# Redesigning a nanobody against a BrnT family toxin

The target was a BrnT family toxin: MRFTWNDKKRQTNLRDHRVDFADAVGVFFDDCALTTEDVDAEGEQRLVTMGRDFLDRVLIVVYTERGGDEIRLISARKASPGERKAYAGGANP

The starting nanobody, numbered sequentially along its chain: QVQLVESGGGLVQPGGSLRLSCAASGFTFDDYYMNWVRQPPGKGLEWVSGIHPTVDAEVYADSVEGRFTIIRDNDKKMVYLQMTSLKTEDTAVYYCAKDTGGGFFIYGGDFKHEGQGTQVTVSS

Modelled complex:
Amino acid sequence: MRFTWNDKKRQTNLRDHRVDFADAVGVFFDDCALTTEDVDAEGEQRLVTMGRDFLDRVLIVVYTERGGDEIRLISARKASPGERKAYAGGANP
Amino acid sequence: QVQLVESGGGLVQPGGSLRLSCAASGFTFDDYYMNWVRQPPGKGLEWVSGIHPTVDAEVYADSVEGRFTIIRDNDKKMVYLQMTSLKTEDTAVYYCAKDTGGGFFIYGGDFKHEGQGTQVTVSS
């Protein structure tokens, strides 16, 4: 899988959310990740995945899919306590 | 002792292709993220691409997206950078770099390069 992002957005995301996109790509390798469509997207479909990153944090990652196997990250943040509870409930079979 | 030996650089015309190689030794290769970084003339180091040790995760700087492919061979302890559609702004010394630990990809100035690098020059 190929992952890309806007380099300026990577820097501001790290400053504002304390999440580096490079670590956030780990959510796409979490077998327990939950994915939904962003219903508020303007003129562009966006996806939202909640999952564990490479640092074992539960994140919310907003992204688009591009042709082939490319994922472009838009934003990433730590999951809220409520979101982490939802993740744990969905991860327990 | 950690050793990283880069090769495969050269002089190419814009639009050309090159494949860089990095031979690694002196550490447990399969435990570390591997990266390519570059130093353009008169500039600092710039991260280019990274690859996870075991899962199929390849990351790219926006400036090389769609043109470069990072490849890892754990059996041979090798990392490659397949470069296509080369531009004059890709001119740099290219280094491969082991991550500094902890499962992080290298970002900006947080890497150590161990090798001499390999020169890529894109000029008409």

All structures and binding effects described here were computed rather than measured.

1. The first candidate made the mutations Phe104Trp/Phe105Leu in the starting nanobody, which had no reliable pose and so no contacts to assign. Predicted affinity increased, and this became the running best. Trp104 lay against the target's Ala22 and Asp23 and hydrogen-bonded to the Ala22 backbone, while Leu105 made no lasting contact. Tryptophan's ring NH, which phenylalanine lacks, may have helped anchor the loop, although neither mutation was tried alone.

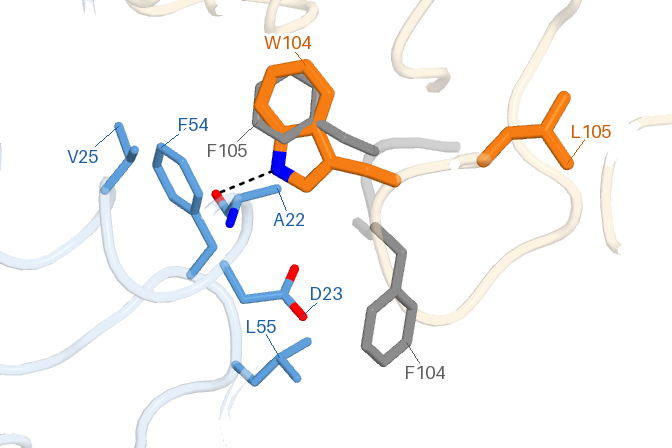
Phe104Trp/Phe105Leu near the target's Ala22 and Asp23, with old side chains in gray, new ones in orange and target residues in blue. Each close-up shows one of several predicted models, with close polar atoms joined by dashes; only those that persist from model to model count as bonds in the text.

2. Next came Tyr33Trp/Ile106Leu/Tyr107Leu/Asp110Tyr. Tyr33 had rested on the target's Phe54, Ile106 had grazed its Arg10, and Tyr107 had met its Arg10, Gln11 and Leu14, while Asp110 had no steady partner. The set was predicted to improve binding and was carried forward. Trp33 kept the Phe54 contact, Leu106 settled against the target's Arg10 and Leu14, Leu107 touched only Leu14, and Tyr110 remained unengaged. Closer nonpolar packing plausibly contributed.

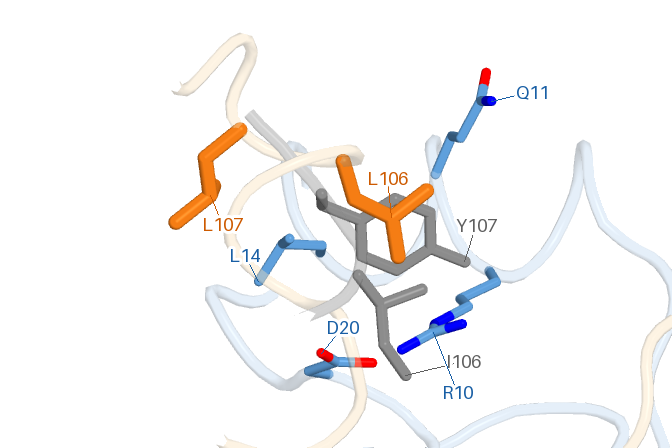
Ile106Leu/Tyr107Leu beside the target's Arg10, Gln11 and Leu14, with the old binder laid onto the new pose.

3. Trp33Lys/Val55Leu/Thr100Ile/Leu107Ile spanned several patches. Trp33 and Val55 had shared the target's Phe54, with Val55 also reaching its Phe29, while Thr100 had brushed its Asp23 and Leu107 had covered its Leu14. Predicted affinity fell sharply, and no dependable pose emerged. Putting a charge where an aromatic ring had met Phe54 was one possible cause among the four.

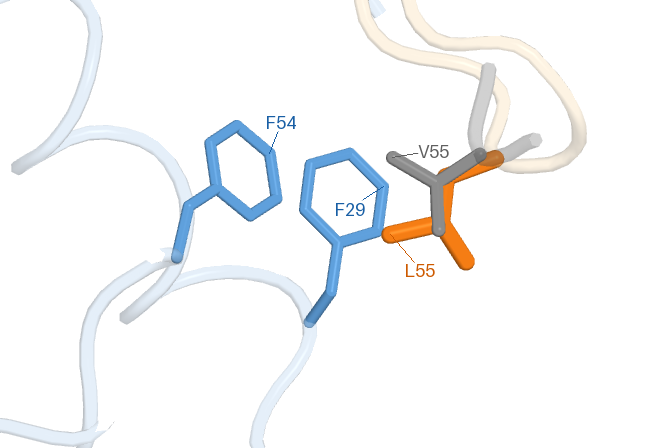
Val55Leu with the target's Phe29 and Phe54.

4. This candidate combined Asp56Leu/Glu58Asp/Gly103Ala/Leu106Arg. Asp56 and Glu58 had formed backbone hydrogen bonds with the target's first strand, Gly103 had skimmed its Leu14 and Asp20, and Leu106 had leaned on its Arg10 and Leu14. The combination was expected to hurt badly, and the binder could not be placed with confidence. Arginine may have been repelled by the target's Arg10, though the other mutations could also have mattered.

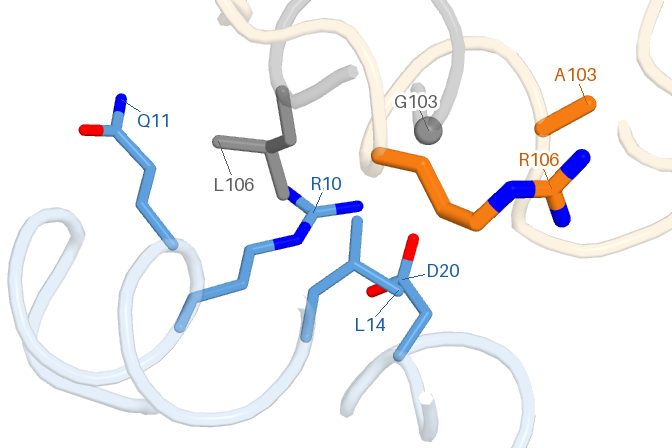
Gly103Ala/Leu106Arg near the target's Arg10, Leu14 and Asp20.

5. Ala57Val/Glu58Asp changed an alanine nestled against the target's Phe3 and Phe29 and a glutamate whose backbone paired with its Met1 and Phe3. Predicted affinity decreased. With the pose uncertain, no new contacts could be read, but a branched valine may have crowded the aromatic rings, and the aspartate may have added its own cost.

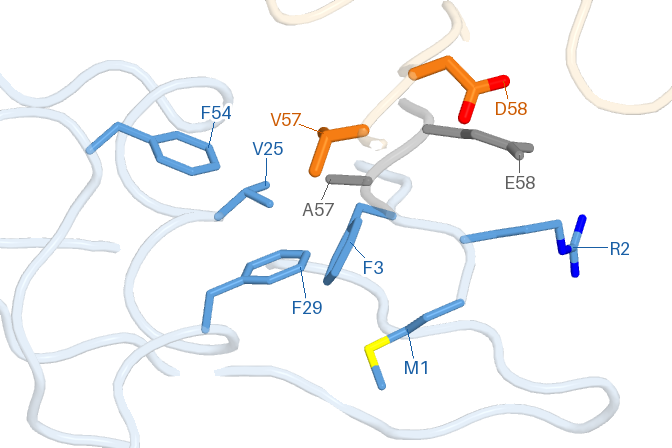
Ala57Val/Glu58Asp alongside the target's Met1, Phe3 and Phe29.

6. Leu106Glu put an acid where leucine had contacted Arg10 and Leu14 on a target helix. It was predicted to diminish binding. Glu106 only grazed Leu14 and formed no salt bridge with Arg10, and the binder's Leu107 lost its hold on Leu14. The patch apparently favored nonpolar packing over a complementary charge.

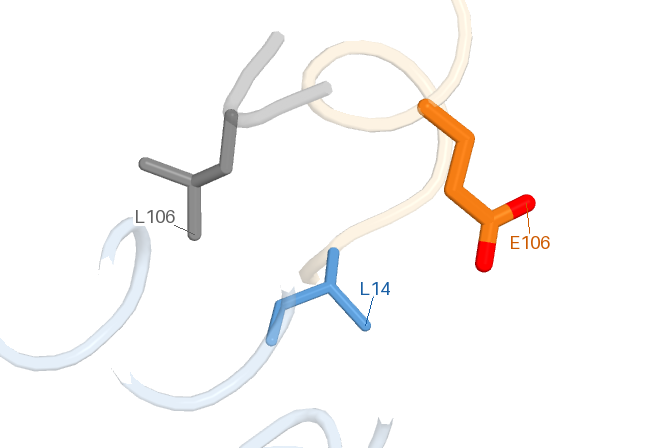
Leu106Glu and the target's Leu14, with the old binder laid onto the new pose.

7. Glu58Asp then appeared alone, shortening the residue whose backbone bonded to the target's Met1 and Phe3. Predicted affinity fell. Asp58 retained those bonds, but the binder's Asp56 lost its backbone pairing with Met1. Aspartate suits strands less well than glutamate does, which may have disturbed the local geometry.

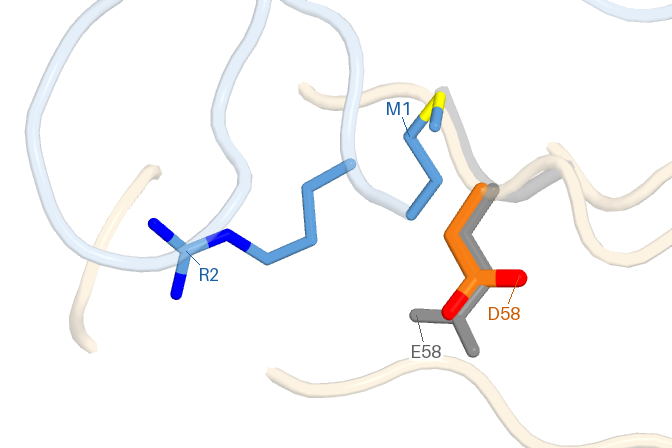
Glu58Asp next to the target's Met1 and Arg2.

8. Trp33Tyr restored the original residue where tryptophan had lain on the target's Phe54. The reversal was predicted to impair binding. Tyrosine still reached Phe54, but elsewhere the binder's Leu107 came away from the target's Leu14. The larger ring may therefore have helped set the orientation of the whole nanobody.

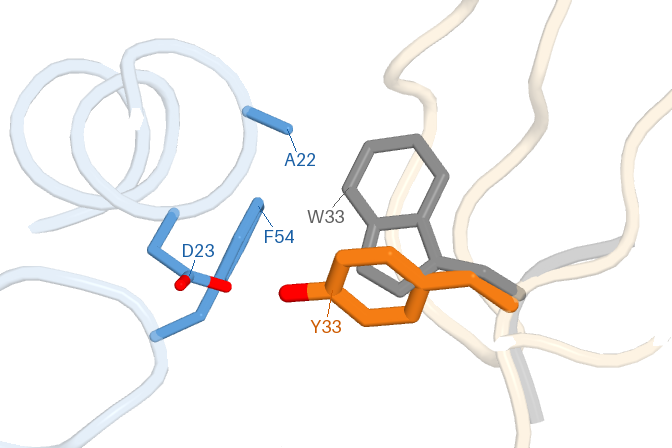
Trp33Tyr with the target's Ala22, Asp23 and Phe54.

9. His52Ala removed another binder ring that had rested on the target's Phe54. Predicted affinity decreased steeply, leaving no trustworthy pose. A methyl group probably could not fill the space that histidine had occupied against the phenylalanine.

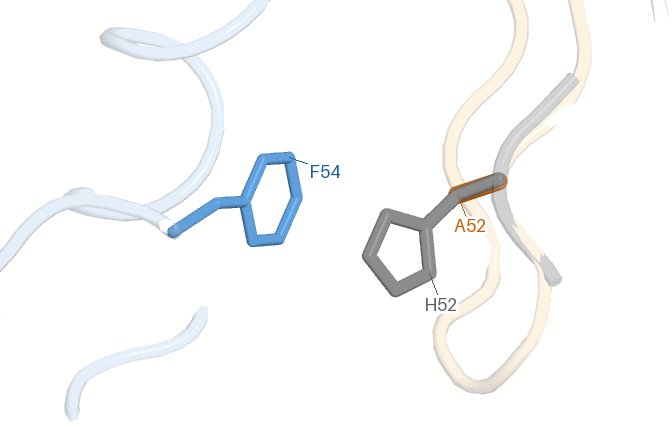
His52Ala facing the target's Phe54.

10. In Val59Trp/Leu107Ile, the outgoing valine had sat against the target's Phe3 and Trp5, and the leucine against its Leu14. The pair was predicted to diminish binding greatly, and no clear arrangement was found. Tryptophan may have been too bulky beside the paired strands, although the isoleucine's effect could not be separated.

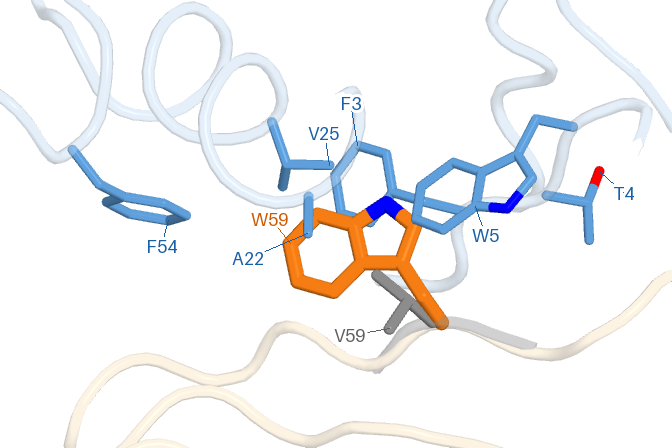
Val59Trp near the target's Phe3 and Trp5, overlaid on the earlier pose.

11. His52Lys exchanged the histidine on the target's Phe54 for a long, positively charged side chain. There was a large fall in predicted affinity, with no reliable placement of the binder. A flexible chain seemed no substitute for a compact, flat ring.

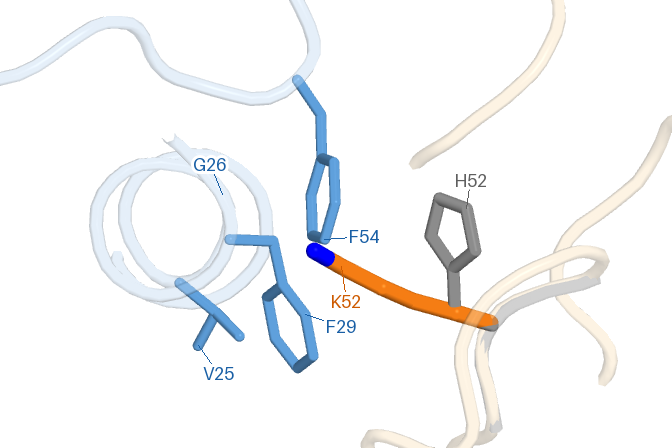
His52Lys near the target's Phe29 and Phe54, overlaid on the earlier pose.

12. His52Phe/Gly101Thr offered the target's Phe54 a different ring and replaced a glycine that had lightly touched its Arg10, Asp20 and Ala22. This was predicted to impair binding severely, and the pose was unresolved. Histidine's size or polar nitrogens may have mattered, as would fit all three replacements, but threonine could also have strained the binder's glycine-rich loop.

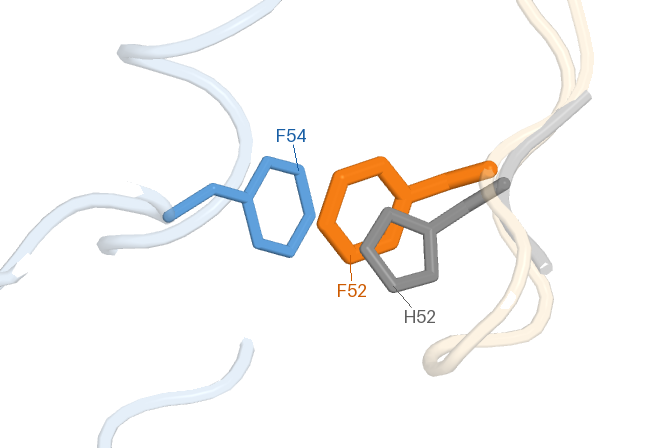
His52Phe by the target's Phe54, overlaid on the earlier pose.

13. Leu106Asp placed a short acid at the position that had met the target's Arg10 and Leu14. The mutation was expected to hurt. Asp106 made no persistent contact, suggesting, as glutamate had, that this helix called for a hydrophobic partner.

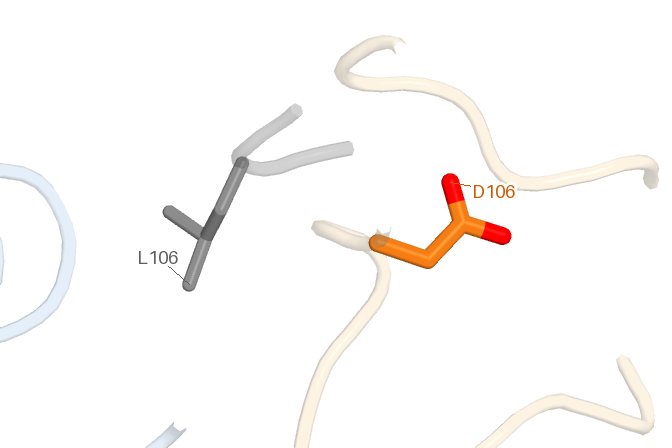
Close-up of the binder's Leu106Asp mutation.

14. Thr100Lys lengthened a residue that had only brushed the target's Asp23. Predicted affinity rose markedly, making this the running best. Lys100 itself had no steady contact, but the backbone of the binder's Gly102 gained a hydrogen bond to Asp23. Lysine may have shifted the loop or complemented the nearby acidic surface from a distance; the contacts did not settle which.

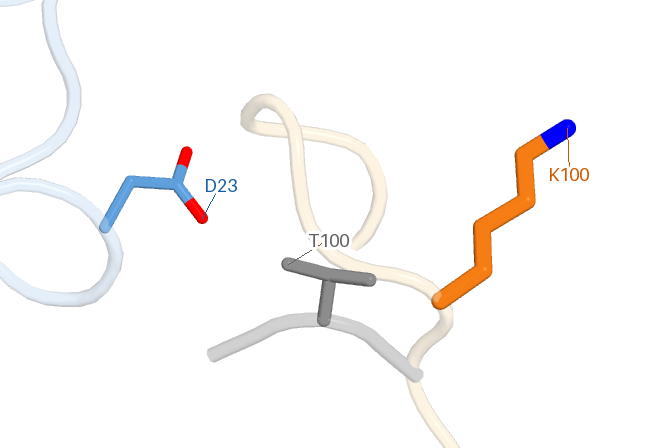
Thr100Lys with the target's Asp23.

15. Trp33Tyr/Gly101Ser/Leu106Ile/Leu107Tyr restored three starting residues and added a serine. In the running best, Trp33 touched the target's Ala22 and Phe54, Gly101 skimmed its Asp23, and the leucines between them covered its Arg10 and Leu14. Predicted affinity decreased substantially, and no convincing pose remained. Undoing the earlier packing changes probably contributed, and serine may have restricted the loop.

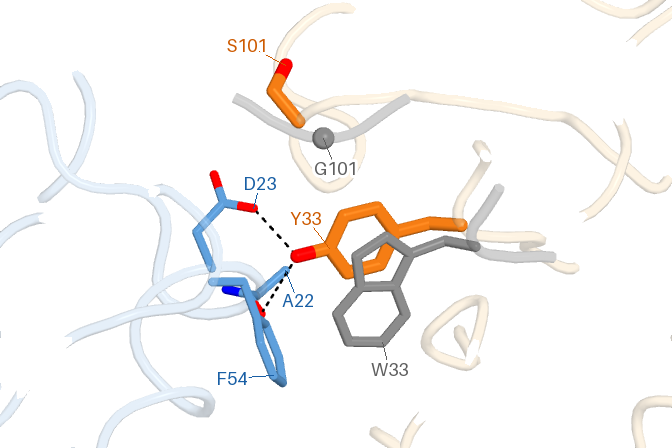
Trp33Tyr/Gly101Ser around the target's Ala22, Asp23 and Phe54.

16. Asp56Leu/Glu58Ala removed two binder acids, both hydrogen-bonded to the target's Met1 backbone, with Glu58 also paired to its Phe3. The change was expected to hurt considerably. Leu56 had no stable contact, and Ala58 kept only the bond to Phe3. Although the pairing ran through the backbone, the side chains apparently helped hold it in place.

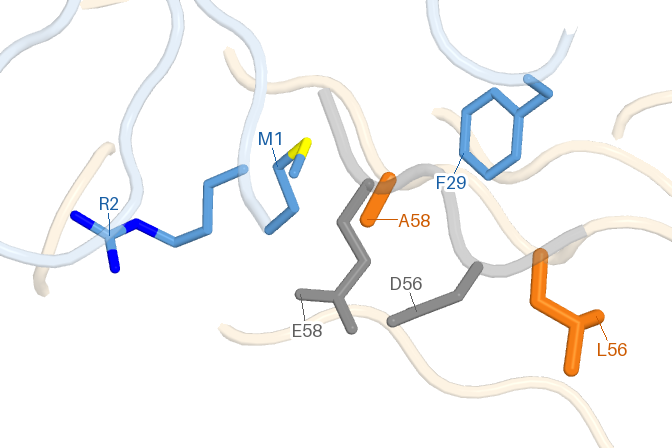
Asp56Leu/Glu58Ala beside the target's Met1, Arg2 and Phe29.

17. Asp56Ser/Val59Glu altered the aspartate bonded to the target's Met1 and the valine lying on its Phe3 and Trp5. Predicted affinity fell far below that of the running best, and the binder's position became uncertain. Burying a charge against aromatic rings was a likely penalty, perhaps compounded by the loss of Asp56.

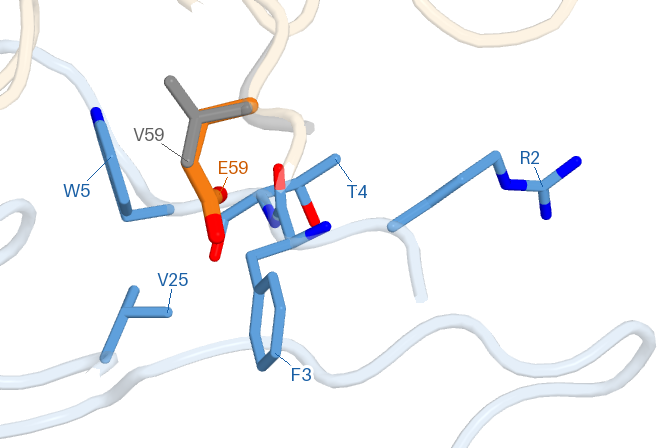
Val59Glu near the target's Phe3 and Trp5, overlaid on the earlier pose.

The best design overall was candidate 14: QVQLVESGGGLVQPGGSLRLSCAASGFTFDDYWMNWVRQPPGKGLEWVSGIHPTVDAEVYADSVEGRFTIIRDNDKKMVYLQMTSLKTEDTAVYYCAKDKGGGWLLLGGYFKHEGQGTQVTVSS

It carried Tyr33Trp/Thr100Lys/Phe104Trp/Phe105Leu/Ile106Leu/Tyr107Leu/Asp110Tyr, which together were predicted to boost binding greatly over the start and gave a confidently modelled interface.

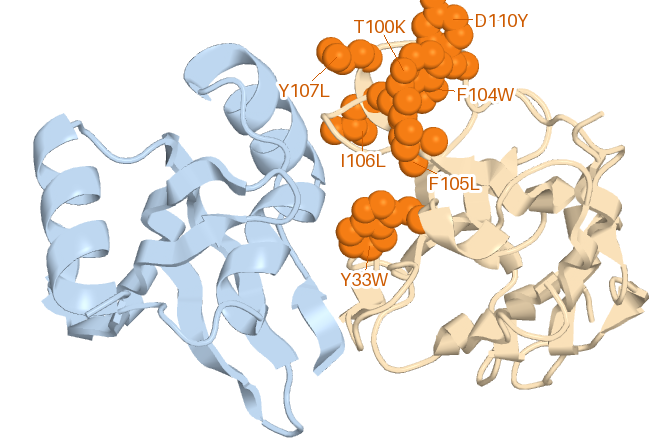
The final complex, with the target in pale blue, the binder in pale orange and side chains that differ from the start as orange spheres.

The predictions favored a binder that paired its backbone with the target's first strand, through Asp56, Glu58 and Tyr60. Between these, small nonpolar Ala57 and Val59 fitted against the aromatic surface formed by the target's Phe3, Trp5 and Phe29. The binder's Trp47 also met Trp5, and its Asp62 and Glu65 formed salt bridges with the target's Arg72 and Arg2, respectively, though these three positions were never varied.

Around the target's Phe54, the preferred binder residues were tryptophan at 33 and histidine at 52, with Val55 alongside. On the target helix bearing Arg10 and Leu14, the predictions favored leucines at binder positions 106 and 107. They also favored the binder's Lys100 ahead of an intact run of glycines, with Gly102 bonding to the target's Asp23. The binder's Trp104 was retained but was not among the final contacts.

The changes to avoid, by these predictions, were acids at binder position 106, aspartate at 58, tyrosine at 33 and replacement of His52. Bulk or charge at 59, loss of Asp56 and larger residues at 57, 101 or 103 also looked unfavorable, although these were seen only in combination with other mutations.